# Design review: a minibinder against a Chloroflexota response regulator

The target was a response regulator transcription factor from a Chloroflexota bacterium; the sequence used may cover only one domain. The site was a mostly helical surface, rich in arginine, together with a short loop and strand and the C-terminal tail.

Target sequence: MPQANYLLVSQNDALGQVLGHALNARWANLSTAQNSDEAFRYLERDQVEAIFVDARDVSECKPLRSRWRGPIVLLFNGDTKSAALRGYQIGADLALAIPCDSRELVARVRALTRRIALQPS

Starting binder, 66 residues: SLREKAIAFIKEFIEVGLEQLKSFSKEVKRRMWRSVLSLSPDENEGLSLEEFLRLMDEAIAAAEAQ

Modelled complex:
Amino acid sequence: MPQANYLLVSQNDALGQVLGHALNARWANLSTAQNSDEAFRYLERDQVEAIFVDARDVSECKPLRSRWRGPIVLLFNGDTKSAALRGYQIGADLALAIPCDSRELVARVRALTRRIALQPS
Amino acid sequence: SLREKAIAFIKEFIEVGLEQLKSFSKEVKRRMWRSVLSLSPDENEGLSLEEFLRLMDEAIAAAEAQ
């Protein structure tokens, strides 16, 4: 079974721990970065299937989008569709409310990755 | 169906930010379209970008008529 690698851009260590634990139950590894500069250092050494961005750091989507072509997933608390609109505007490909079922989260992200690969334009 | 999911998706964003949604470029709308595609894990269930854009235009027009 191939293990998926993900990267979280967030200054919230608790989010990284909770998300990382949930993803490990679904055969996925999570690494963390505090900002886009740290994320790019990670990407120089390793591949990831998707980058998660904490909604509190939504401004990090723009530099990520400009230099990285993979799926960017915005994570937001509660029912904040206005944050999702801004996320799409600055480069996110998916916005997911947390907390959510880790099985569903991984399924949504993997479906996104497949759909982007099949329809790159 | 994925078409029905797309309509529901668009309507939720109209309720939150119609003017913002109207201002989005095609590139931004393409990202929203990709998000809608991810709602179905079945790769055989599809919705073209052109159809998604038409659904969005129709929903926006309907909202403005009210």

None of these binders was made or assayed, so all structures and outcomes are predictions. Each design introduced substitutions into the reference, meaning the best binder up to that point.

## 1. Arg31 to Lys

Binder Arg31, in helix 3, hydrogen-bonded to the backbone of target Tyr88 and Gln89 and lay against Gly91 and Asp93. When Lys was introduced, the predicted complex was much weaker. Lys31 lost those contacts and sat near the like charge of target Arg65. Positive charge alone was apparently insufficient, perhaps because lysine lacks arginine's broad array of hydrogen-bond donors. The reference was unchanged.

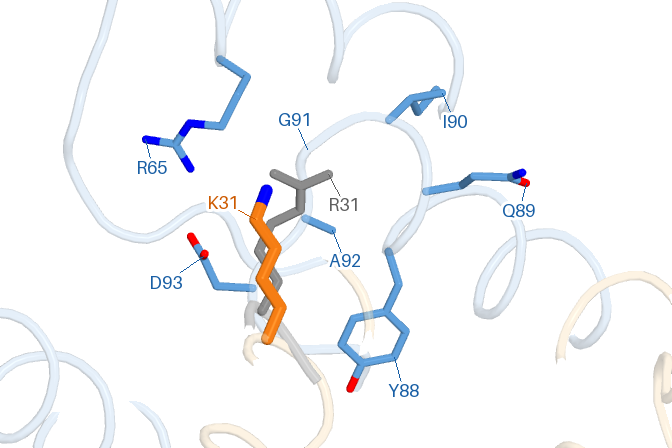
Binder Arg31 (gray) to Lys (orange), with target residues in blue, including Arg65, Tyr88, Gln89 and Asp93. Only one of the repeated predictions is pictured each time, with dashes for its possible hydrogen bonds; only those that persist from model to model count as bonds in the text.

## 2. Arg31 to Tyr

The same arginine, with its bonds to the target backbone, was exchanged for an aromatic residue. The Tyr31 variant behaved as a severely compromised binder in the model and was dropped. It could not be placed reliably on the target. A rigid ring with one hydroxyl probably could not reproduce arginine's hydrogen bonding.

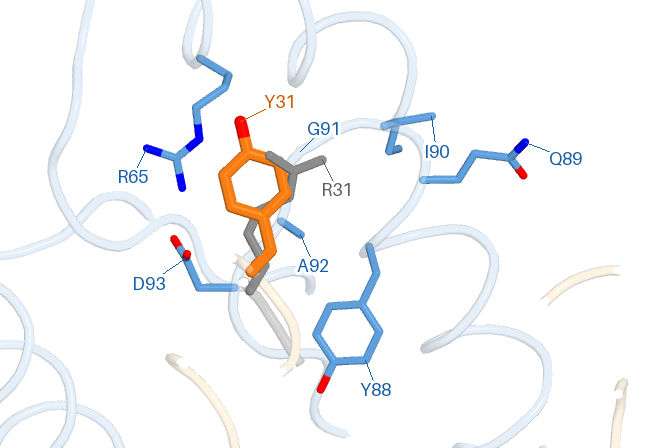
Binder Arg31 to Tyr, with target Arg65 and Tyr88 through Asp93.

## 3. Arg34 to Glu

Binder Arg34, in helix 3, hydrogen-bonded to the backbone of Pro120 and Ser121 in the target's tail. The model suggested that Glu left affinity lower than before, so Arg34 stayed. Glu34 formed a salt bridge with target Arg115, but the tail bonds disappeared, as did binder Arg31's contacts with target Gln89 and Gly91. The new charge pair seemingly did not repay those losses.

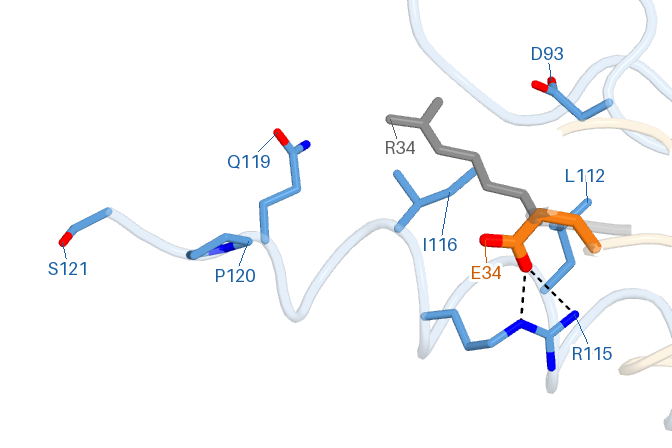
Binder Arg34 to Glu, with target Arg115, Pro120 and Ser121.

## 4. Leu37 to Gln

Binder Leu37, late in helix 3, rested against target Arg115. With Gln in place, predicted binding stayed about level, and Leu was retained. Gln37 leaned on the same arginine, suggesting that this contact did not require a purely hydrophobic side chain.

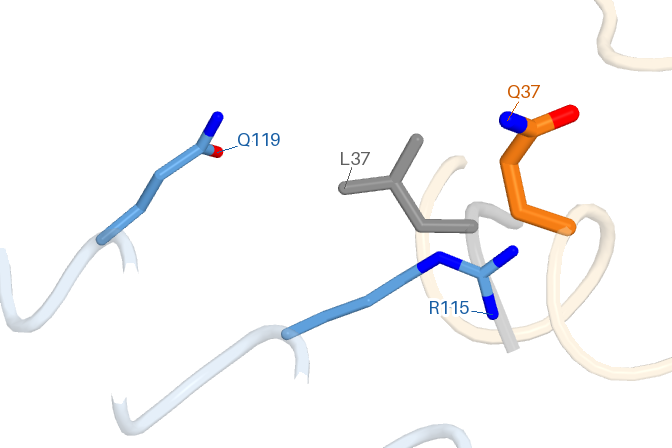
Binder Leu37 to Gln, with target Arg115 and Gln119.

## 5. Leu39 to Ile

Binder Leu39, at the end of helix 3, lay against target Arg108. Ile left computed binding essentially as it was and was not adopted. Ile39 only grazed Arg108, while binder Arg34 traded its bond to target Pro120 for a salt bridge with Asp93. Close packing at position 39 may have mattered little.

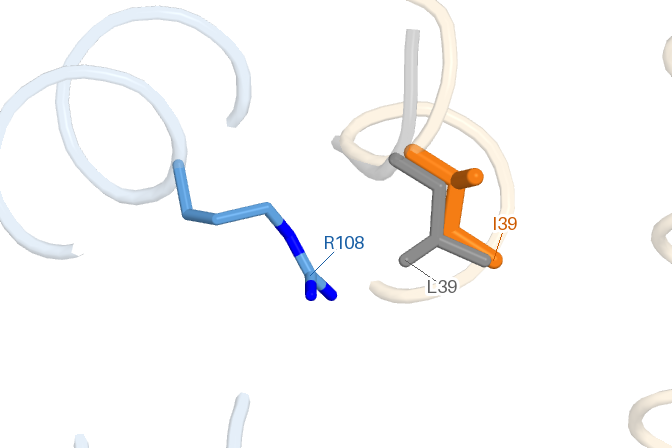
Binder Leu39 to Ile, with target Arg108.

## 6. Phe13 to Leu, Gly17 to Glu, Val28 to Tyr and Leu39 to Ile

Binder Phe13, in helix 1, covered target Lys81, Ala84, Leu85 and Tyr88, and Gly17, in the following loop, skimmed Leu85. In helix 3, Val28 met target Tyr88 and Gln89, and Leu39 met Arg108. When all four substitutions were introduced, the modelled complex was far weaker, and the set was discarded. No dependable binding arrangement emerged. Ile39 had been tolerated alone, which pointed toward the other three without singling one out.

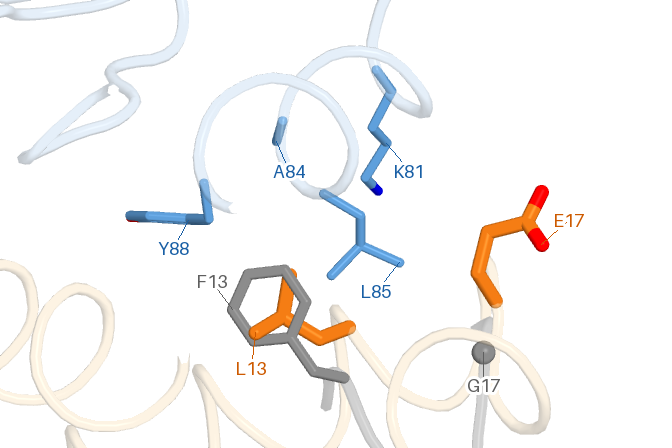
Binder Phe13 to Leu and Gly17 to Glu, with target Lys81, Ala84, Leu85 and Tyr88.

## 7. Val16 to Ile

Binder Val16, in helix 1, touched target Lys81 and Ser82. The Ile16 variant behaved as an improved binder in the prediction and became the reference. Ile16 kept both contacts and also reached target Leu85. The added hydrophobic contact plausibly outweighed losses elsewhere, including the backbone hydrogen bonds from binder Asp42 and Glu45 to target Arg115.

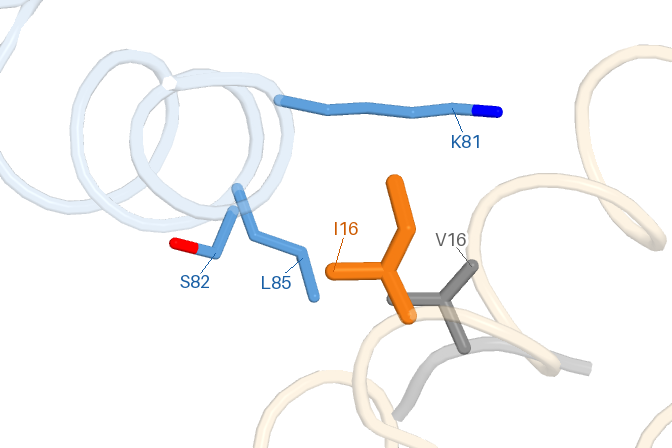
Binder Val16 to Ile, with target Lys81, Ser82 and Leu85.

## 8. Phe13 to Ile

In the new reference, binder Phe13 sat against target Ala84, Leu85 and Tyr88. The model suggested that Ile lowered affinity, and it was set aside. Ile13 reached only Leu85, and neighboring binder Glu12 lost its salt bridge with target Lys81. A shorter side chain branching next to the backbone may have disturbed how helix 1 sat.

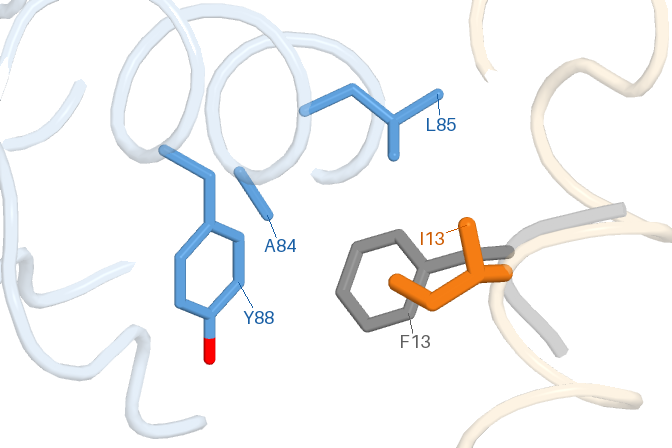
Binder Phe13 to Ile, with target Ala84, Leu85 and Tyr88.

## 9. Phe13 to Met

Binder Phe13, on that same hydrophobic patch, was next replaced by a flexible, unbranched residue. With Met in place, predicted binding rose, making this design the reference. Like Ile, Met13 contacted only target Leu85, so its own contacts did not explain the gain. However, the Glu12 salt bridge survived and binder Glu45 regained its backbone bond to target Arg115, hinting that flexibility allowed a better overall fit.

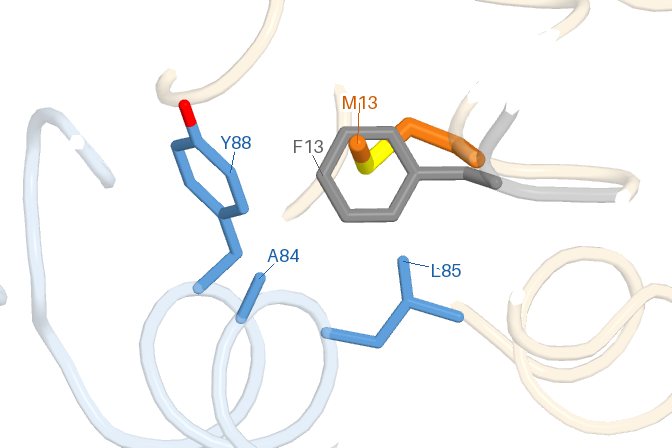
Binder Phe13 to Met, with target Ala84, Leu85 and Tyr88.

## 10. Gln20 to Leu

Binder Gln20, in helix 2, lay against target Leu85 and hydrogen-bonded to Gln89. Leu made no real difference to expected binding, so Gln remained. Leu20 kept the Leu85 contact without the hydrogen bond. Either that bond was worth little, or a more hydrophobic contact offset its loss.

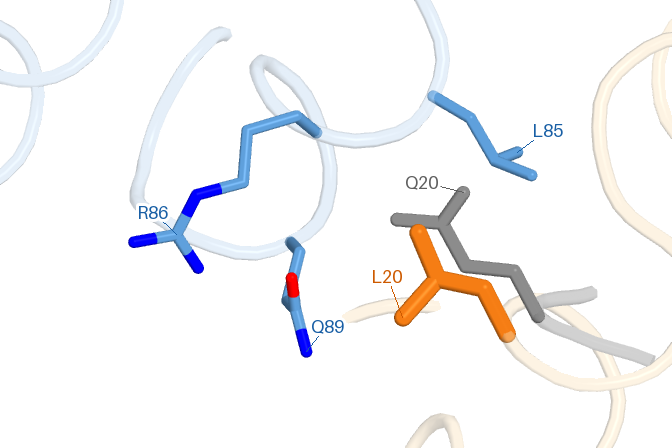
Binder Gln20 to Leu, with target Leu85, Arg86 and Gln89.

## 11. Phe9 to Asn, Arg31 to Gln, Leu37 to Ile and Leu39 to Pro

Binder Phe9, in helix 1, rested on target Tyr88. In helix 3, Arg31 bonded to the target backbone at Tyr88 and Gln89, Leu37 contacted Arg115 through side chain and backbone, and Leu39 met Arg108. When these substitutions were combined, the predicted complex was much weaker, and the reference stood. Ile37 preserved its contacts, but Asn9, Gln31 and Pro39 made only glancing ones. Losing Arg31 was a likely contributor, given designs 1 and 2, although removing an aromatic ring and putting proline in a helix could also have hurt.

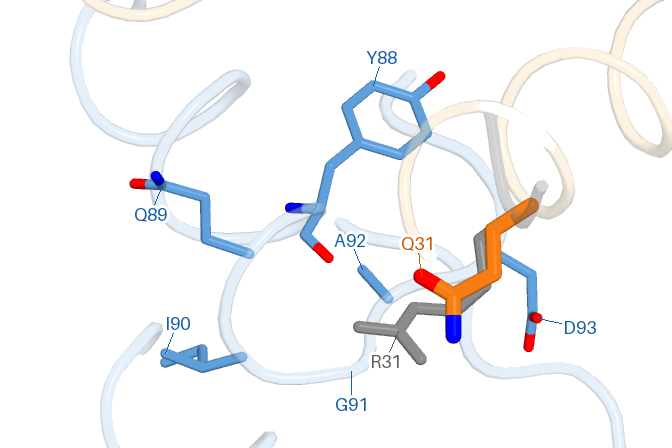
Binder Arg31 to Gln, with target Tyr88 through Asp93.

## 12. Phe9 to Arg, Phe24 to Val, Leu37 to Met and Pro41 to Asp

Binder Phe9 and Leu37 contacted target Tyr88 and Arg115, respectively. In the binder's loops, Phe24 covered target Leu85 and Gln89, while Pro41 brushed Arg114. This variant behaved as a far poorer binder in the model and was rejected. Its position on the target was uncertain. Removing both phenylalanines may have stripped the hydrophobic interface, but no substitution was isolated.

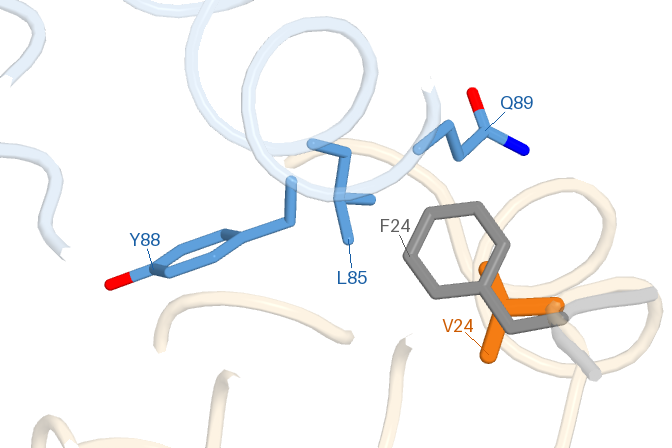
Binder Phe24 to Val, with target Leu85, Tyr88 and Gln89.

## 13. Ile16 to Leu, Glu43 to Pro, Gly46 to Thr and Leu49 to Phe

Binder Ile16 touched target Lys81, Ser82 and Leu85, and Glu43, in the loop after helix 3, formed a salt bridge with target Arg114. Neither binder Gly46, in that loop, nor Leu49, in helix 4, made lasting target contact. The model suggested that these substitutions raised affinity, and all four entered the reference.

Leu16 retained target Lys81 and Leu85. Pro43 gave up the salt bridge, it and Thr46 only grazed the target, and Phe49 stayed clear. Binder Arg34 gained contact with target Ile116. Proline and the removal of glycine might have stiffened the loop, but the contacts offered no clear explanation, and credit belonged to the set.

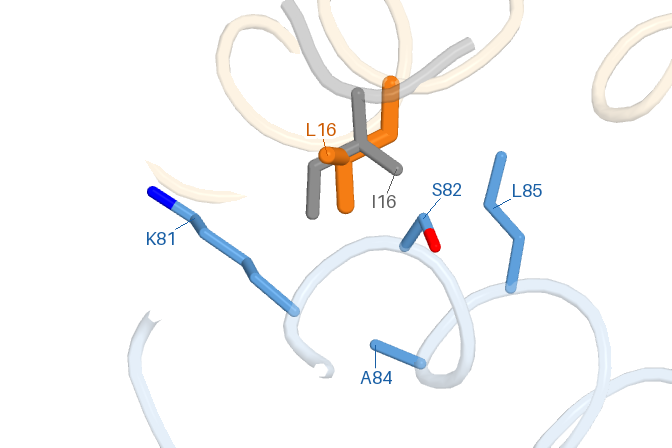
Binder Ile16 to Leu, with target Lys81, Ser82, Ala84 and Leu85.

## 14. Gln20 to Leu

Binder Gln20 still touched target Leu85 and hydrogen-bonded to Gln89 in the updated reference. With Leu in place, computed binding again held roughly steady, and Gln was kept. Leu20 retained only the Leu85 contact, further suggesting that the hydrogen bond was dispensable.

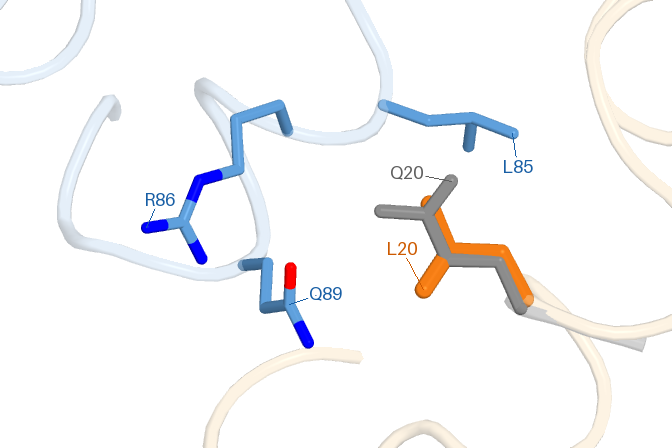
Binder Gln20 to Leu, with target Leu85, Arg86 and Gln89.

## 15. Met13 to Ser

Binder Met13, in helix 1, now reached both target Leu85 and Tyr88. What Ser did to predicted binding was weaken it, so Met stayed. Ser13 scarcely reached Leu85, and binder Arg31 and Arg34 lost their contacts with target Ala92 and Ile116, respectively. A small polar residue probably left the hydrophobic patch poorly covered.

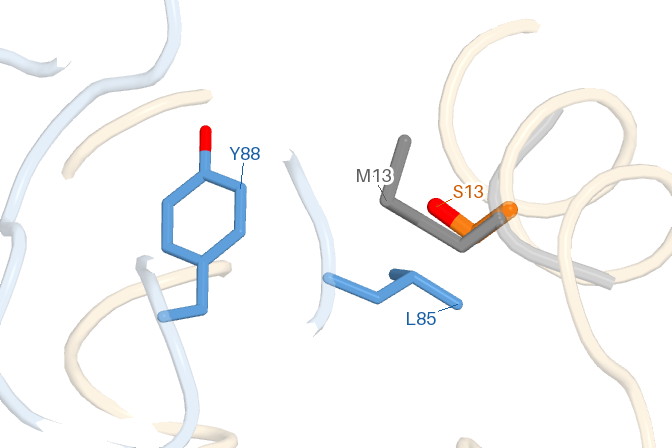
Binder Met13 to Ser, with target Leu85 and Tyr88.

## 16. Leu39 to Tyr

Binder Leu39 still closed helix 3 against target Arg108. When Tyr was introduced, the modelled complex was about as tight as before, and the reference was retained. Tyr39 also lay against Arg108. Together with the Ile result, this suggested room for differently shaped side chains.

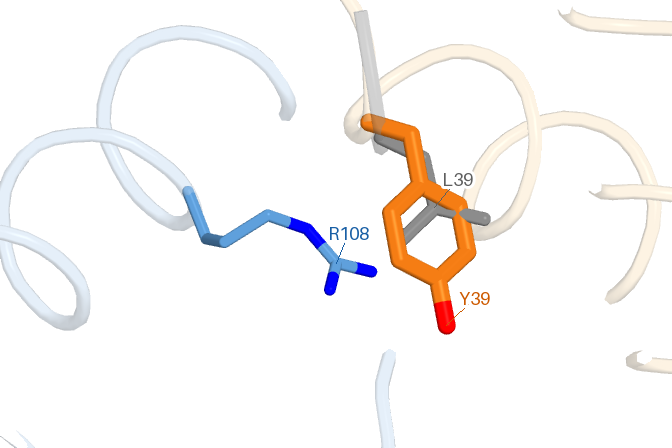
Binder Leu39 to Tyr, with target Arg108.

## The best design and what the target favored

Design 13 was the best overall, with a confidently modelled interface and far better predicted binding than the start. It carried Phe13 to Met, Val16 to Leu (by way of Ile), Glu43 to Pro, Gly46 to Thr and Leu49 to Phe.

Final sequence: SLREKAIAFIKEMIELGLEQLKSFSKEVKRRMWRSVLSLSPDPNETLSFEEFLRLMDEAIAAAEAQ

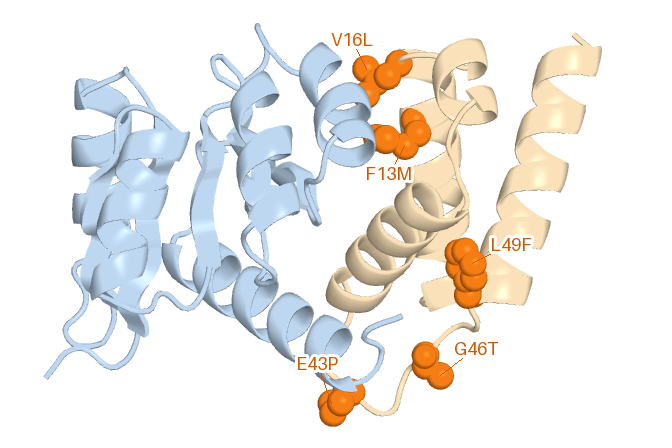
The final complex, with the target in pale blue, the binder in pale orange and side chains differing from the start as orange spheres.

The predictions favored hydrophobic coverage of target Leu85 and Tyr88. At binder position 13, Met did better than Phe, while Ile and Ser cost predicted affinity. At position 16, Ile did better than Val, and Leu also reached Leu85. Binder Phe9, Phe24 and Val28 surrounded this patch and looked worth preserving, although they were changed only in groups.

The clearest polar preference was binder Arg31, bonded to the target backbone at Tyr88, Gln89 and Ala92. Arg34, facing the target's tail, was preferred to Glu. Binder Glu12 paired with target Lys81, and Ser35 and Ser38 hydrogen-bonded to Tyr88 and Arg108, respectively, but none of the three was varied. Positions 20, 37 and 39 accepted the single substitutions tried without predicted gain.

Overall, the predictions argued against replacing Arg31, even with Lys, against short or beta-branched residues at position 13, and against judging a design by its salt bridges: adding one to target Arg115 accompanied a decline, while the best design had given up the one to Arg114.